# Side-chain swaps in an antibody Fv against human C-type lectin domain family 4 member D

The target was the C-type lectin domain of human C-type lectin domain family 4 member D.

Target sequence: FQSNCYFPLTDNKTWAESERNCSGMGAHLMTISTEAEQNFIIQFLDRRLSYFLGLRDENAKGQWRWVDQTPFNPRRVFWHKNEPDNSQGENCVVLVYNQDKWAWNDVPCNFEASRICK

Starting Fv, numbered sequentially along each chain: VH: EVQLVQSGAEVKKPGASVKVSCKASGYTFTDSYMHWVRQAPGQGLEWIGYIFLGEIEATYRRKFQGRVTMTADTSTSTVYMELSSLRSEDTAVYYCARTRRQKNYLDYWGQGTLVTVSS VL: DVQVTQSPSSLSASVGDRVTITCRSSQSALNKNLKNGLSWYLHKPGKAPQLLIYEISKRASGVPDRFSGSGSGTDFTLTISSLQPEDFATYYCQQAYVYRYTFGQGTKVEIK

Backbone model:
């Protein structure tokens, strides 16, 4: 999408394992900046899987940061209803199909999921 | 064979801390999660949290956040759960129990550790 | 927080009876992409809990065929097709949601 290459990978890993795997390919866990980008990538995803994004809240303070240092825009977010739920220790984000749509869910960073490398 | 062997019973006063150990054998220790579950007298099972042993990273139920700490020693394949600021309602049998990676259930359990908090 | 409610809280039955225990959750256990799931455990006094059913309907190793699990969405059932004397125990369902576990309050099964 717009001169970027996207690699959905389906073997399950923690967030840290996933970012290391993407880095080994010369990429990062995916950042999402627009609704158009999200609508593009979800066309290639398996609804039975969840996919890590390159977004973390390392301090559990609602201070989300993209792994590639892209500025986080709190108005460009695609959370599922009632997310993030403010559970302690859920400082990582997956893109997941739920409630008949694709959106974001916070999860523990040791949650094991698929990933999108960008 | 998989075994989880816990430390012995503890008697503590209110306000103290307790540290329960759980020694694992029979599988690759760092390729798993260890959960802690307790049962107070006359009550059901209550989930406390878990530690992922591949990255030594814990997640706690909100109720216990700030009072519980889970740690591990990979050289001895031992997990520890420490509960601080003890109250009488913390009297319970505490279990460690394993979840394998990619799974969502507790397949093996320790024998339980009775912690009694009394004045 | 996920809420999990078991019914009944206790029951008495005779050897050979069919026993049904239900579990209702506030979150769907069918969403495998978040590692959601439902399992059942048996717990006898003085012993550690024992896994009976995982992933809604799969029996753990060594669990007799008389135990079965079923259900979908938020409603789940453990069935003991022919109750045996050794089945006296408290039964717990457990839902998993994003690696966070919630137990039902338990169902005590007493043999008459």
């Amino acid at each position: 999408f717009q001169s970027n290459c996207y690699f959905p990978l389906t073997d399950n890993k923690t967030w840290a394992e996933s970012e290391r795997n993407c880095s080994g390919m010369g990429a990062h866990l995916m950042t999402i900046s627009t609704e158009a980008e999200q609508n593009f990538i979800i066309q290639f995803l398996d609804r039975r899987l969840s996919y890590f994004l390159g977004l973390r809240d390392e301090n559990a303070k609602g201070q989300w940061r993209w792994v590639d240092q892209t500025p986080f825009n709190p108005r460009r977010v695609f959370w599922h209803k009632n997310e993030p739920d403010n559970s302690q220790g859920e400082n990582c984000v997956v893109l997941v199909y739920n409630q008949d749509k694709w959106a974001w869910n916070d999860v523990p960073c040791n949650f094991e999921a698929s990933r999108i490398c960008k | 064979e998989v075994q989880l062997v816990q430390s012995g019973a503890e008697v503590k006063k209110p306000g103290a801390s307790v540290k329960v150990s759980c020694k694992a054998s029979g599988y690759t220790f760092t390729d798993s999660y260890m959960h802690w579950v307790r049962q107070a007298p006359g009550q059901g099972l209550e989930w406390i949290g878990y530690i992922f042993l591949g990255e030594i990273e814990a997640t706690y139920r909100r109720k216990f956040q700030g009072r519980v700490t889970m740690t591990a020693d990979t050289s001895t394949s031992t997990v520890y759960m420490e509960l601080s600021s003890l109250r009488s309602e913390d009297t319970a049998v505490y279990y460690c129990a394993r979840t394998r990676r990619q799974k969502n259930y507790l397949d093996y359990w320790g024998q339980g550790t009775l912690v009694t908090v009394s004045s | 927080d996920v809420q999990v409610t078991q019914s009944p809280s206790s029951l008495s039955a005779s050897v050979g009876d069919r026993v049904t225990i239900t579990c209702r959750s506030s979150q769907s256990a069918l969403n495998k992409n978040l590692k959601n799931g439902l399992s059942w455990y048996l717990h006898k006094p003085g012993k550690a809990p024992q896994l009976l059913i995982y992933e809604i309907s799969k029996r753990a190793s060594g669990v007799p065929d008389r135990f079965s699990g079923s259900g979908s969405g938020t409603d789940f059932t453990l069935t003991i097709s022919s109750l045996q004397p050794e089945d006296f125990a408290t039964y717990y369902c457990q839902q998993a949601y994003v690696y966070r576990y919630t137990f039902g309050q338990g169902t005590k099964v007493e043999i008459k």

All structures and outcomes below were computed, and none was measured.

## Trial 1: heavy-chain Y33R

Heavy-chain Y33, in CDR-H1, lay against target N110 and E112, hydrogen-bonding to E112 and the N110 backbone. When Y33R was introduced into the starting design, predicted binding held steady. Arginine kept the backbone bond and formed a salt bridge with E112, which may only have repaid the lost ring packing. The starting design remained the current lead.

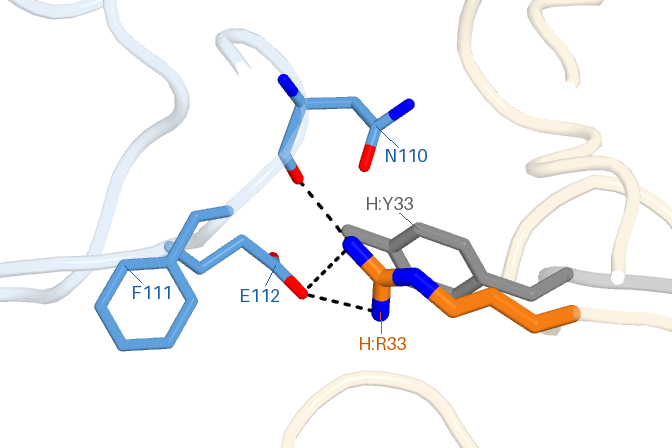
Heavy-chain Y33R beside target N110, F111 and E112, with the old side chain gray, the new one orange and target residues blue. The close-ups each come from a single predicted structure, whose polar contacts are dashed; the text counts only contacts that most of the models share.

## Trial 2: light-chain N33T

Light-chain N33, in CDR-L1, touched target R48, L49, S50 and V96 and hydrogen-bonded to the backbones of target R47 and Y97. Once N33T was in the sequence, modelled affinity was essentially unchanged. Threonine retained a backbone bond to target S50 but lost the bonds to R47 and Y97, suggesting that these were dispensable. The swap was not kept.

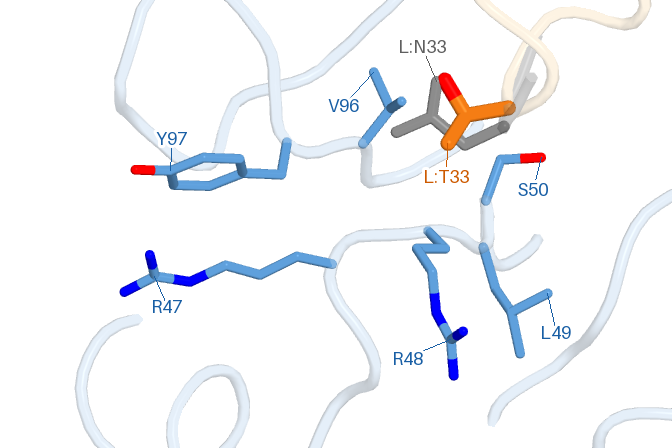
Light-chain N33T near target R47, R48, L49, S50 and Y97.

## Trial 3: heavy-chain Y33R and E57S

Y33R was paired with E57S in CDR-H2, where the glutamate only grazed target C109 and N110. With these swaps, the predicted interaction was reinforced, and the variant became the current lead.

Arginine again formed a salt bridge with target E112. Serine hydrogen-bonded to target N110 through its backbone and side chain, and heavy-chain T59 also bonded to N110. Since Y33R alone had been neutral, the gain probably required E57S, whose smaller side chain may have let the loop settle against N110.

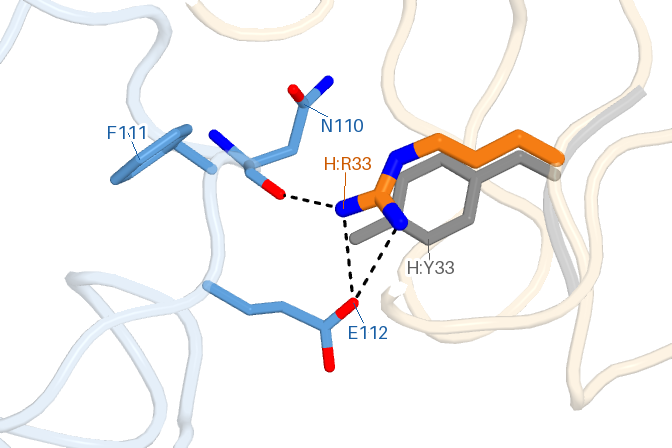
Heavy-chain Y33R with target N110, F111 and E112.

## Trial 4: light-chain N33Y

Light-chain N33, still bonded to the backbones of target R47 and Y97, was changed to tyrosine. In the prediction, the N33Y mutant looked no better or worse than the current lead. The ring rested on target S50, V96 and F111, apparently exchanging polar contacts for packing of similar worth. The swap was set aside.

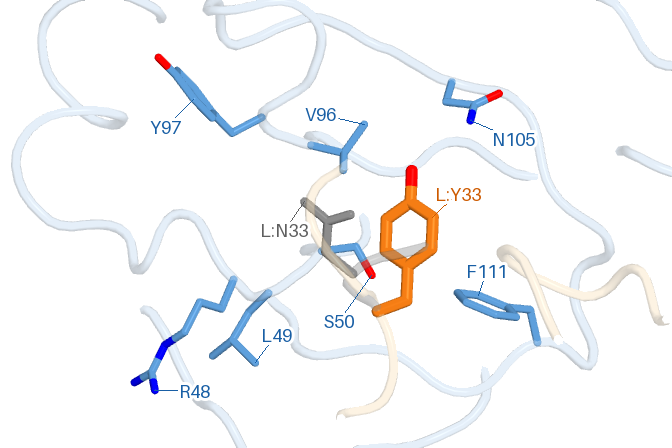
Light-chain N33Y among target S50, V96, Y97 and F111.

## Trial 5: heavy-chain F52E and Q102T

Heavy-chain F52, in CDR-H2, covered target T14 and N110, while heavy-chain Q102, in CDR-H3, hydrogen-bonded to target N12 and E112. When F52E and Q102T entered the current lead, predicted binding declined sharply, and both were rejected.

The complex could not be modelled reliably, so no new contacts could be assigned. Replacing a ring with a carboxylate near acidic target E112 was a plausible cause, but the swaps were not separated.

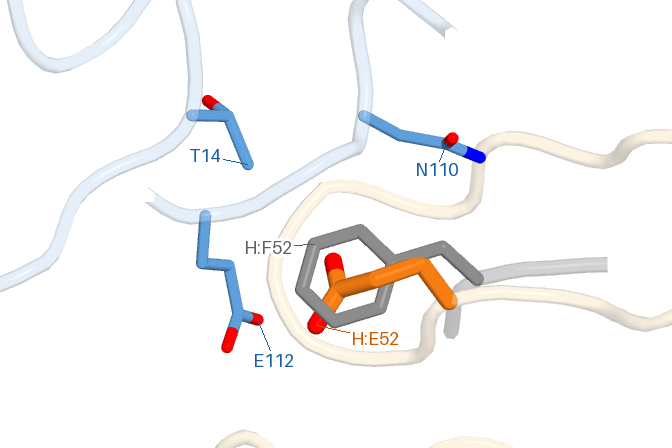
Heavy-chain F52E with target T14, N110 and E112.

## Trial 6: light-chain V98L

Light-chain V98, in CDR-L3, sat on the hydrophobic side chains of target V107 and F111. Once V98L was in place, computed affinity was higher, and the swap joined the current lead.

Leucine kept those contacts and also reached target N105, probably filling the patch more completely. The Fv shifted as well: light-chain Q27 and Y97 gained hydrogen bonds to target N98, while light-chain N33 left target R47, R48 and S50.

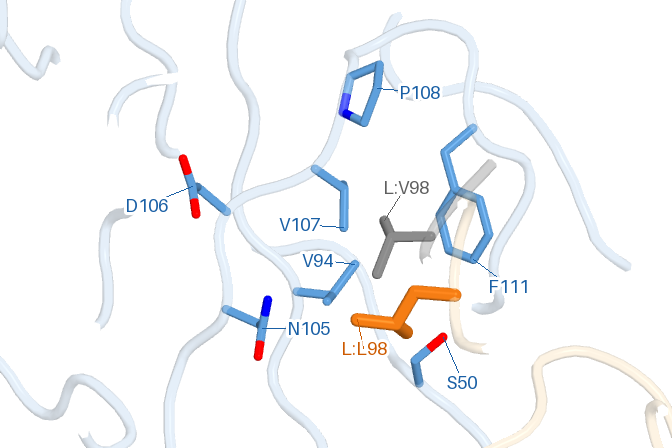
Light-chain V98L beside target N105, V107 and F111.

## Trial 7: heavy-chain Q102G and light-chain L30Y

Heavy-chain Q102 contacted target N12 and bonded through its backbone to target E112. Light-chain L30, in CDR-L1, merely brushed target R48. The two swaps left the modelled interaction undisturbed, and neither was kept. Glycine preserved the bond to E112, and tyrosine's backbone bonded to target N98. The glutamine side chain therefore seemed unimportant, unless L30Y masked its loss.

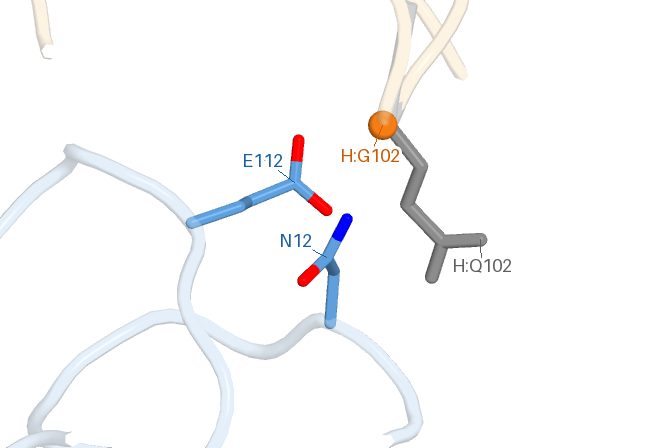
Heavy-chain Q102G near target N12 and E112.

## Trial 8: light-chain L30Y and N33R

Light-chain L30 lay at the fringe of target R48, and light-chain N33 now rested on target A113. The mutant carrying L30Y and N33R looked level with the current lead in predicted binding and was not adopted. In a shifted pose, arginine met target V96 and bonded to the target Y97 backbone, while tyrosine scarcely reached target D100. The loop appeared to have several comparable arrangements.

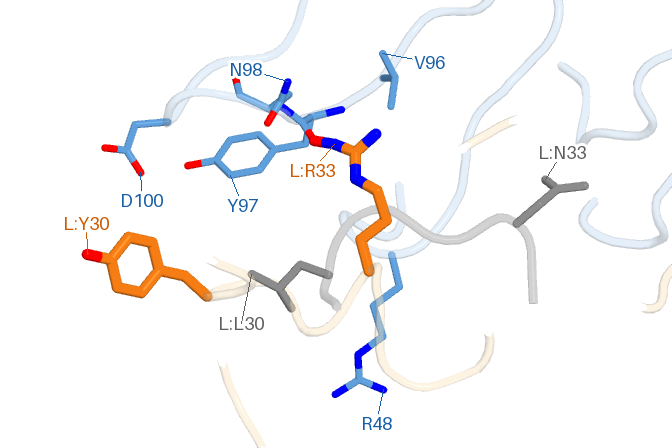
Light-chain N33R and L30Y near target R48, V96, Y97 and D100, with the old binder overlaid on the new pose.

## Trial 9: light-chain Q27H

Light-chain Q27, in CDR-L1, hydrogen-bonded to target N98. When Q27H was introduced, expected binding stayed about the same. Histidine made the same contact, presumably because its ring nitrogens can donate or accept hydrogen bonds much as an amide does. The current lead kept glutamine.

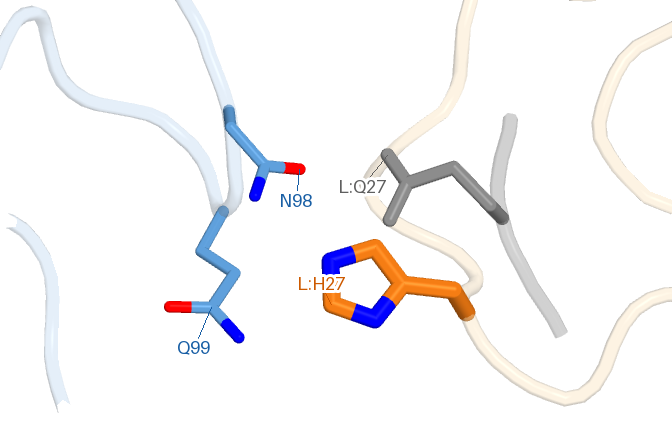
Light-chain Q27H beside target N98 and Q99.

## Trial 10: heavy-chain R33Y and S57E

These swaps restored the starting residues where heavy-chain R33 paired with target E112 and heavy-chain S57 bonded to target N110. Once both were in the sequence, predicted affinity was little changed, and the current lead retained arginine and serine.

Tyrosine bonded to E112 and the N110 backbone. Glutamate now bonded to N110 too, despite lying near the like charge of target E90. The benefit seen in trial 3 thus seemed to depend on context, perhaps fading with the pose that accompanied light-chain V98L.

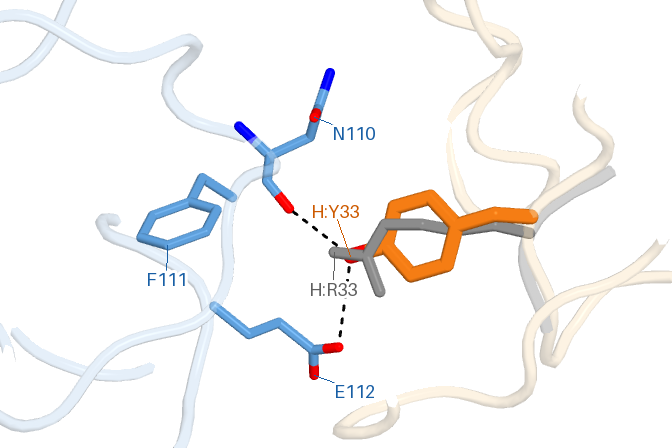
Heavy-chain R33Y with target N110, F111 and E112.

## Trial 11: heavy-chain F52Q and light-chain N33Q

Heavy-chain F52 lay across target T14 and N110, and light-chain N33 touched target A113. With glutamine at both positions, the computed interaction was severely undermined, and the pair was discarded.

Heavy-chain Q52 bonded to target E112 and light-chain Q33 met target L49, but heavy-chain R33 and Y50 lost their hydrogen bonds to target N110. Light-chain position 33 had tolerated other swaps, whereas both variants lacking F52 fared badly. Loss of the ring was the likelier cause, although it was never tested alone.

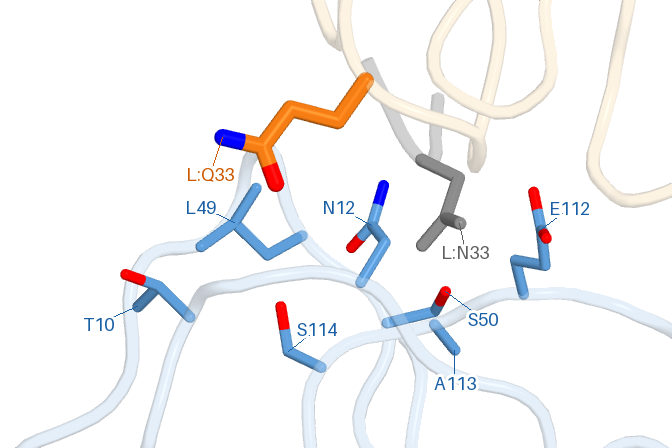
Light-chain N33Q near target N12, L49, S50 and A113.

## Trial 12: light-chain L98I

Light-chain L98 spanned target N105, V107 and F111. The L98I mutant looked like a step backward in predicted binding, so leucine stayed. Isoleucine retained only F111. Because the two residues are isomers, shape was the likely explanation: branching next to the backbone may have placed the bulk poorly for N105 and V107.

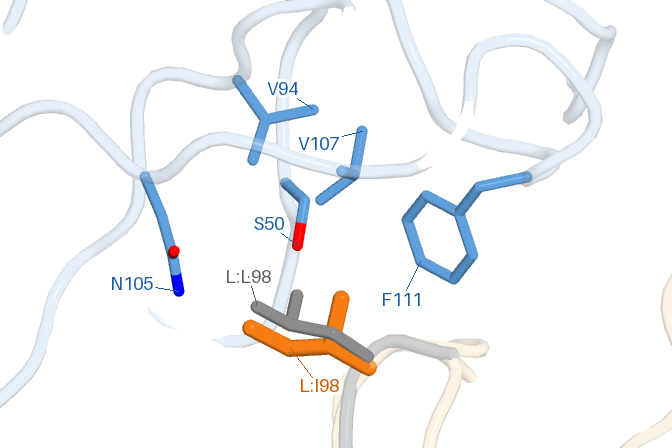
Light-chain L98I beside target N105, V107 and F111.

## Trial 13: light-chain L30Y

Light-chain L30, with its marginal contact to target R48, was now changed by itself. When L30Y was introduced, modelled binding held steady. The pose moved, and tyrosine lay against target Y97, Q99 and D100, hydrogen-bonding to D100. These added contacts brought no evident benefit, for reasons the structure did not reveal, and the swap was left out.

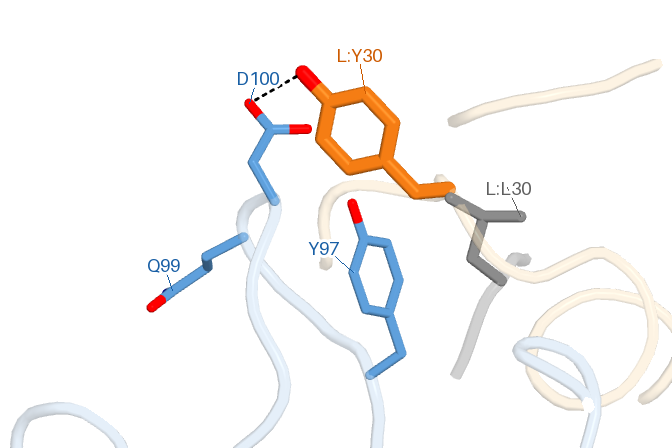
Light-chain L30Y near target Y97, Q99 and D100, with the old binder overlaid on the new pose.

## Trial 14: light-chain Y99R

Light-chain Y99, in CDR-L3, nestled against target V107, P108 and F111. Once Y99R was in the sequence, predicted affinity was far lower, and the swap was rejected. Arginine still touched P108 but bonded to target N86 and abandoned V107 and F111. A flexible, charged side chain was probably a poor substitute for a ring on this nonpolar surface.

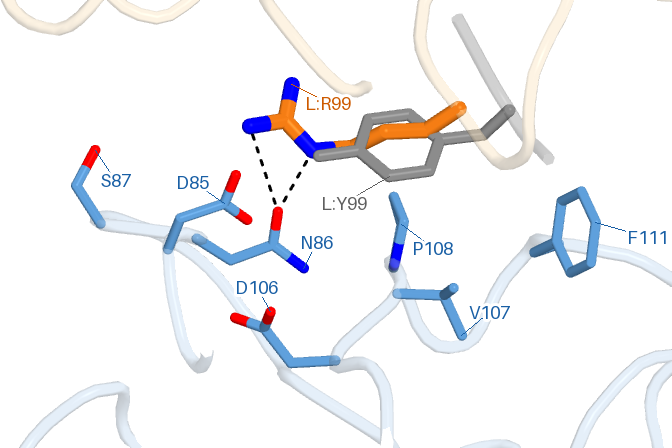
Light-chain Y99R among target N86, V107, P108 and F111.

## Trial 15: heavy-chain Y50S

Heavy-chain Y50, in CDR-H2, both pressed against target N110 and hydrogen-bonded to it. Owing to Y50S, the modelled interaction was greatly weakened, so tyrosine was retained. Serine made no consistent target contact, the Fv shifted, and heavy-chain T59 lost hold of target P108 and N110. Serine's hydroxyl apparently could not serve without the reach and bulk of the ring.

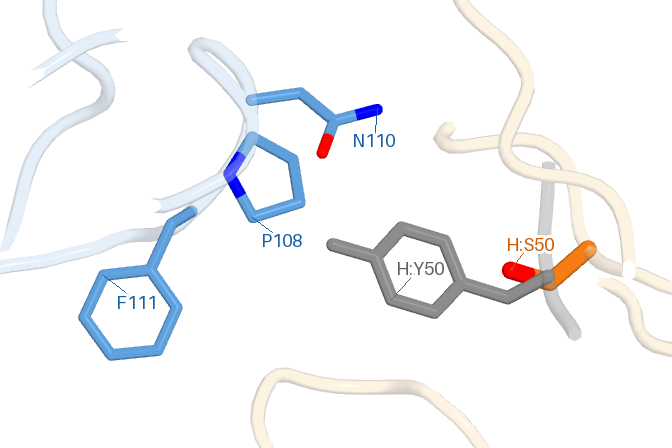
Heavy-chain Y50S with target P108, N110 and F111.

## Trial 16: heavy-chain R33H and R101K

Heavy-chain R33 bonded to the target N110 backbone and formed a salt bridge with target E112. Heavy-chain R101, in CDR-H3, paired with both target E17 and E112. The mutant carrying R33H and R101K looked weaker in the prediction and was dropped.

In a shifted pose, histidine hydrogen-bonded to E112 and lysine kept the bridge to E17, but neither formed a salt bridge with E112. Poorer compensation of that charge was a likely reason, though neither swap could be singled out.

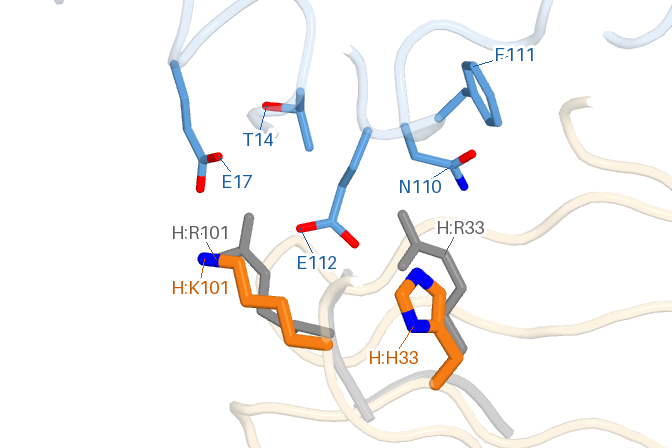
Heavy-chain R101K and R33H near target E17, N110 and E112.

## Trial 17: light-chain L30Y and L98M

Light-chain L30 skimmed target R48, while light-chain L98 covered target N105, V107 and F111. When L30Y and L98M were introduced together, predicted binding declined, and neither was carried forward. Tyrosine found no stable partner, and methionine touched only F111. Since L30Y alone had been neutral, methionine was probably responsible, having lost the same packing as isoleucine.

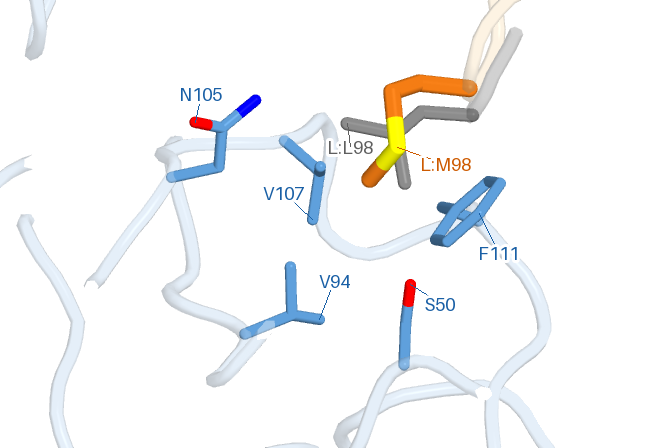
Light-chain L98M beside target N105, V107 and F111.

## Trial 18: light-chain L34G

Light-chain L34, in CDR-L1, made only glancing contact with target N12. Once L34G was in the sequence, computed affinity was higher, and this variant became the current lead.

The glycine backbone hydrogen-bonded to that of target R48, and nearby light-chain K32 gained bonds to target S50 and the target R47 backbone. Glycine permits backbone angles that other residues disfavor, so it may have let the loop lie closer along the target.

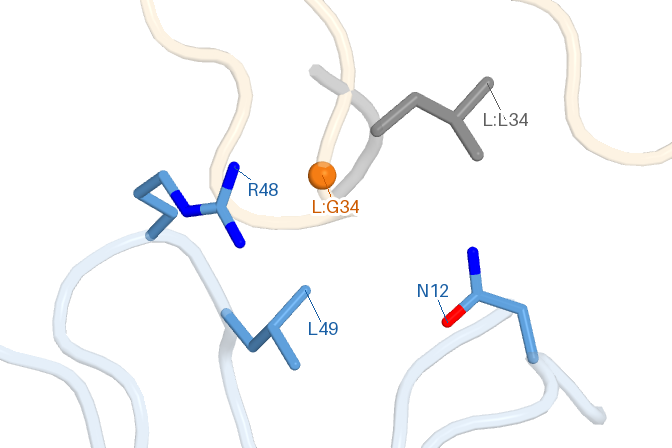
Light-chain L34G near target N12, R48 and L49.

## Trial 19: light-chain K32F

Light-chain K32, in CDR-L1, lay on target V96, bonded through its side chain to the backbones of target R47 and Y97, and held target S50 through its own backbone. With K32F, the predicted interaction was probably undermined, and the swap was not kept. Phenylalanine preserved only the V96 contact. Its ring cannot replace lysine's amine as a hydrogen-bond donor, which may explain the apparent loss.

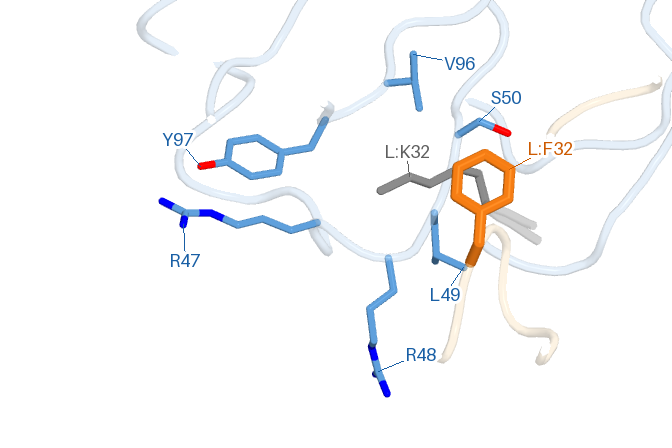
Light-chain K32F among target R47, S50, V96 and Y97.

## Heavy-chain Y33R and E57S with light-chain L34G and V98L

The best design of the series was the lead from trial 18: VH: EVQLVQSGAEVKKPGASVKVSCKASGYTFTDSRMHWVRQAPGQGLEWIGYIFLGEISATYRRKFQGRVTMTADTSTSTVYMELSSLRSEDTAVYYCARTRRQKNYLDYWGQGTLVTVSS VL: DVQVTQSPSSLSASVGDRVTITCRSSQSALNKNGKNGLSWYLHKPGKAPQLLIYEISKRASGVPDRFSGSGSGTDFTLTISSLQPEDFATYYCQQAYLYRYTFGQGTKVEIK

With these four swaps, it was predicted to bind far better than the starting design, although confidence in its modelled interface was only moderate.

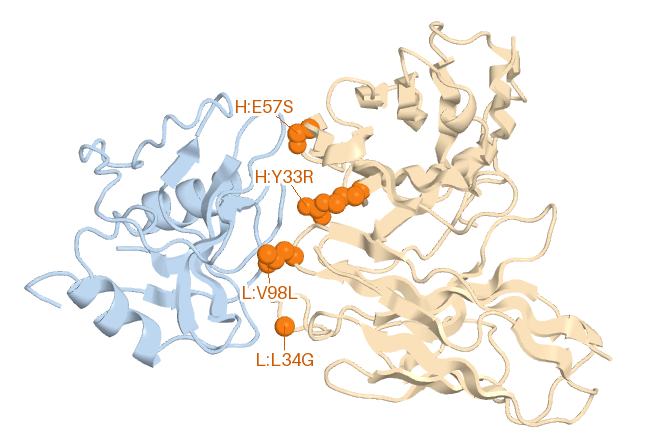
The whole final complex, with the target pale blue, the binder pale orange and side chains that differ from the start as orange spheres.

## What the predictions favored

On the target patch formed by N105, V107, P108 and F111, the predictions favored well-fitted hydrophobic side chains: leucine at light-chain 98 and tyrosine at light-chain 99. Around target N110 they favored tyrosine at heavy-chain 50 and, on less direct evidence, phenylalanine at heavy-chain 52.

Acidic target E17 and E112 appeared best served by arginine at heavy-chain 101, supported by arginine or tyrosine at heavy-chain 33. Serine at heavy-chain 57 helped alongside R33 in one background, but the pair was dispensable in another. Along target R47 to S50, the predictions favored backbone hydrogen bonding, with glycine at light-chain 34 and probably lysine at light-chain 32. Light-chain positions 27, 30 and 33 tolerated swaps without gaining from them.

By these predictions, a binder should avoid valine, isoleucine or methionine at light-chain 98 and should not give up both arginines facing target E112. Above all, it should avoid trading the central aromatic rings for small, polar or charged side chains.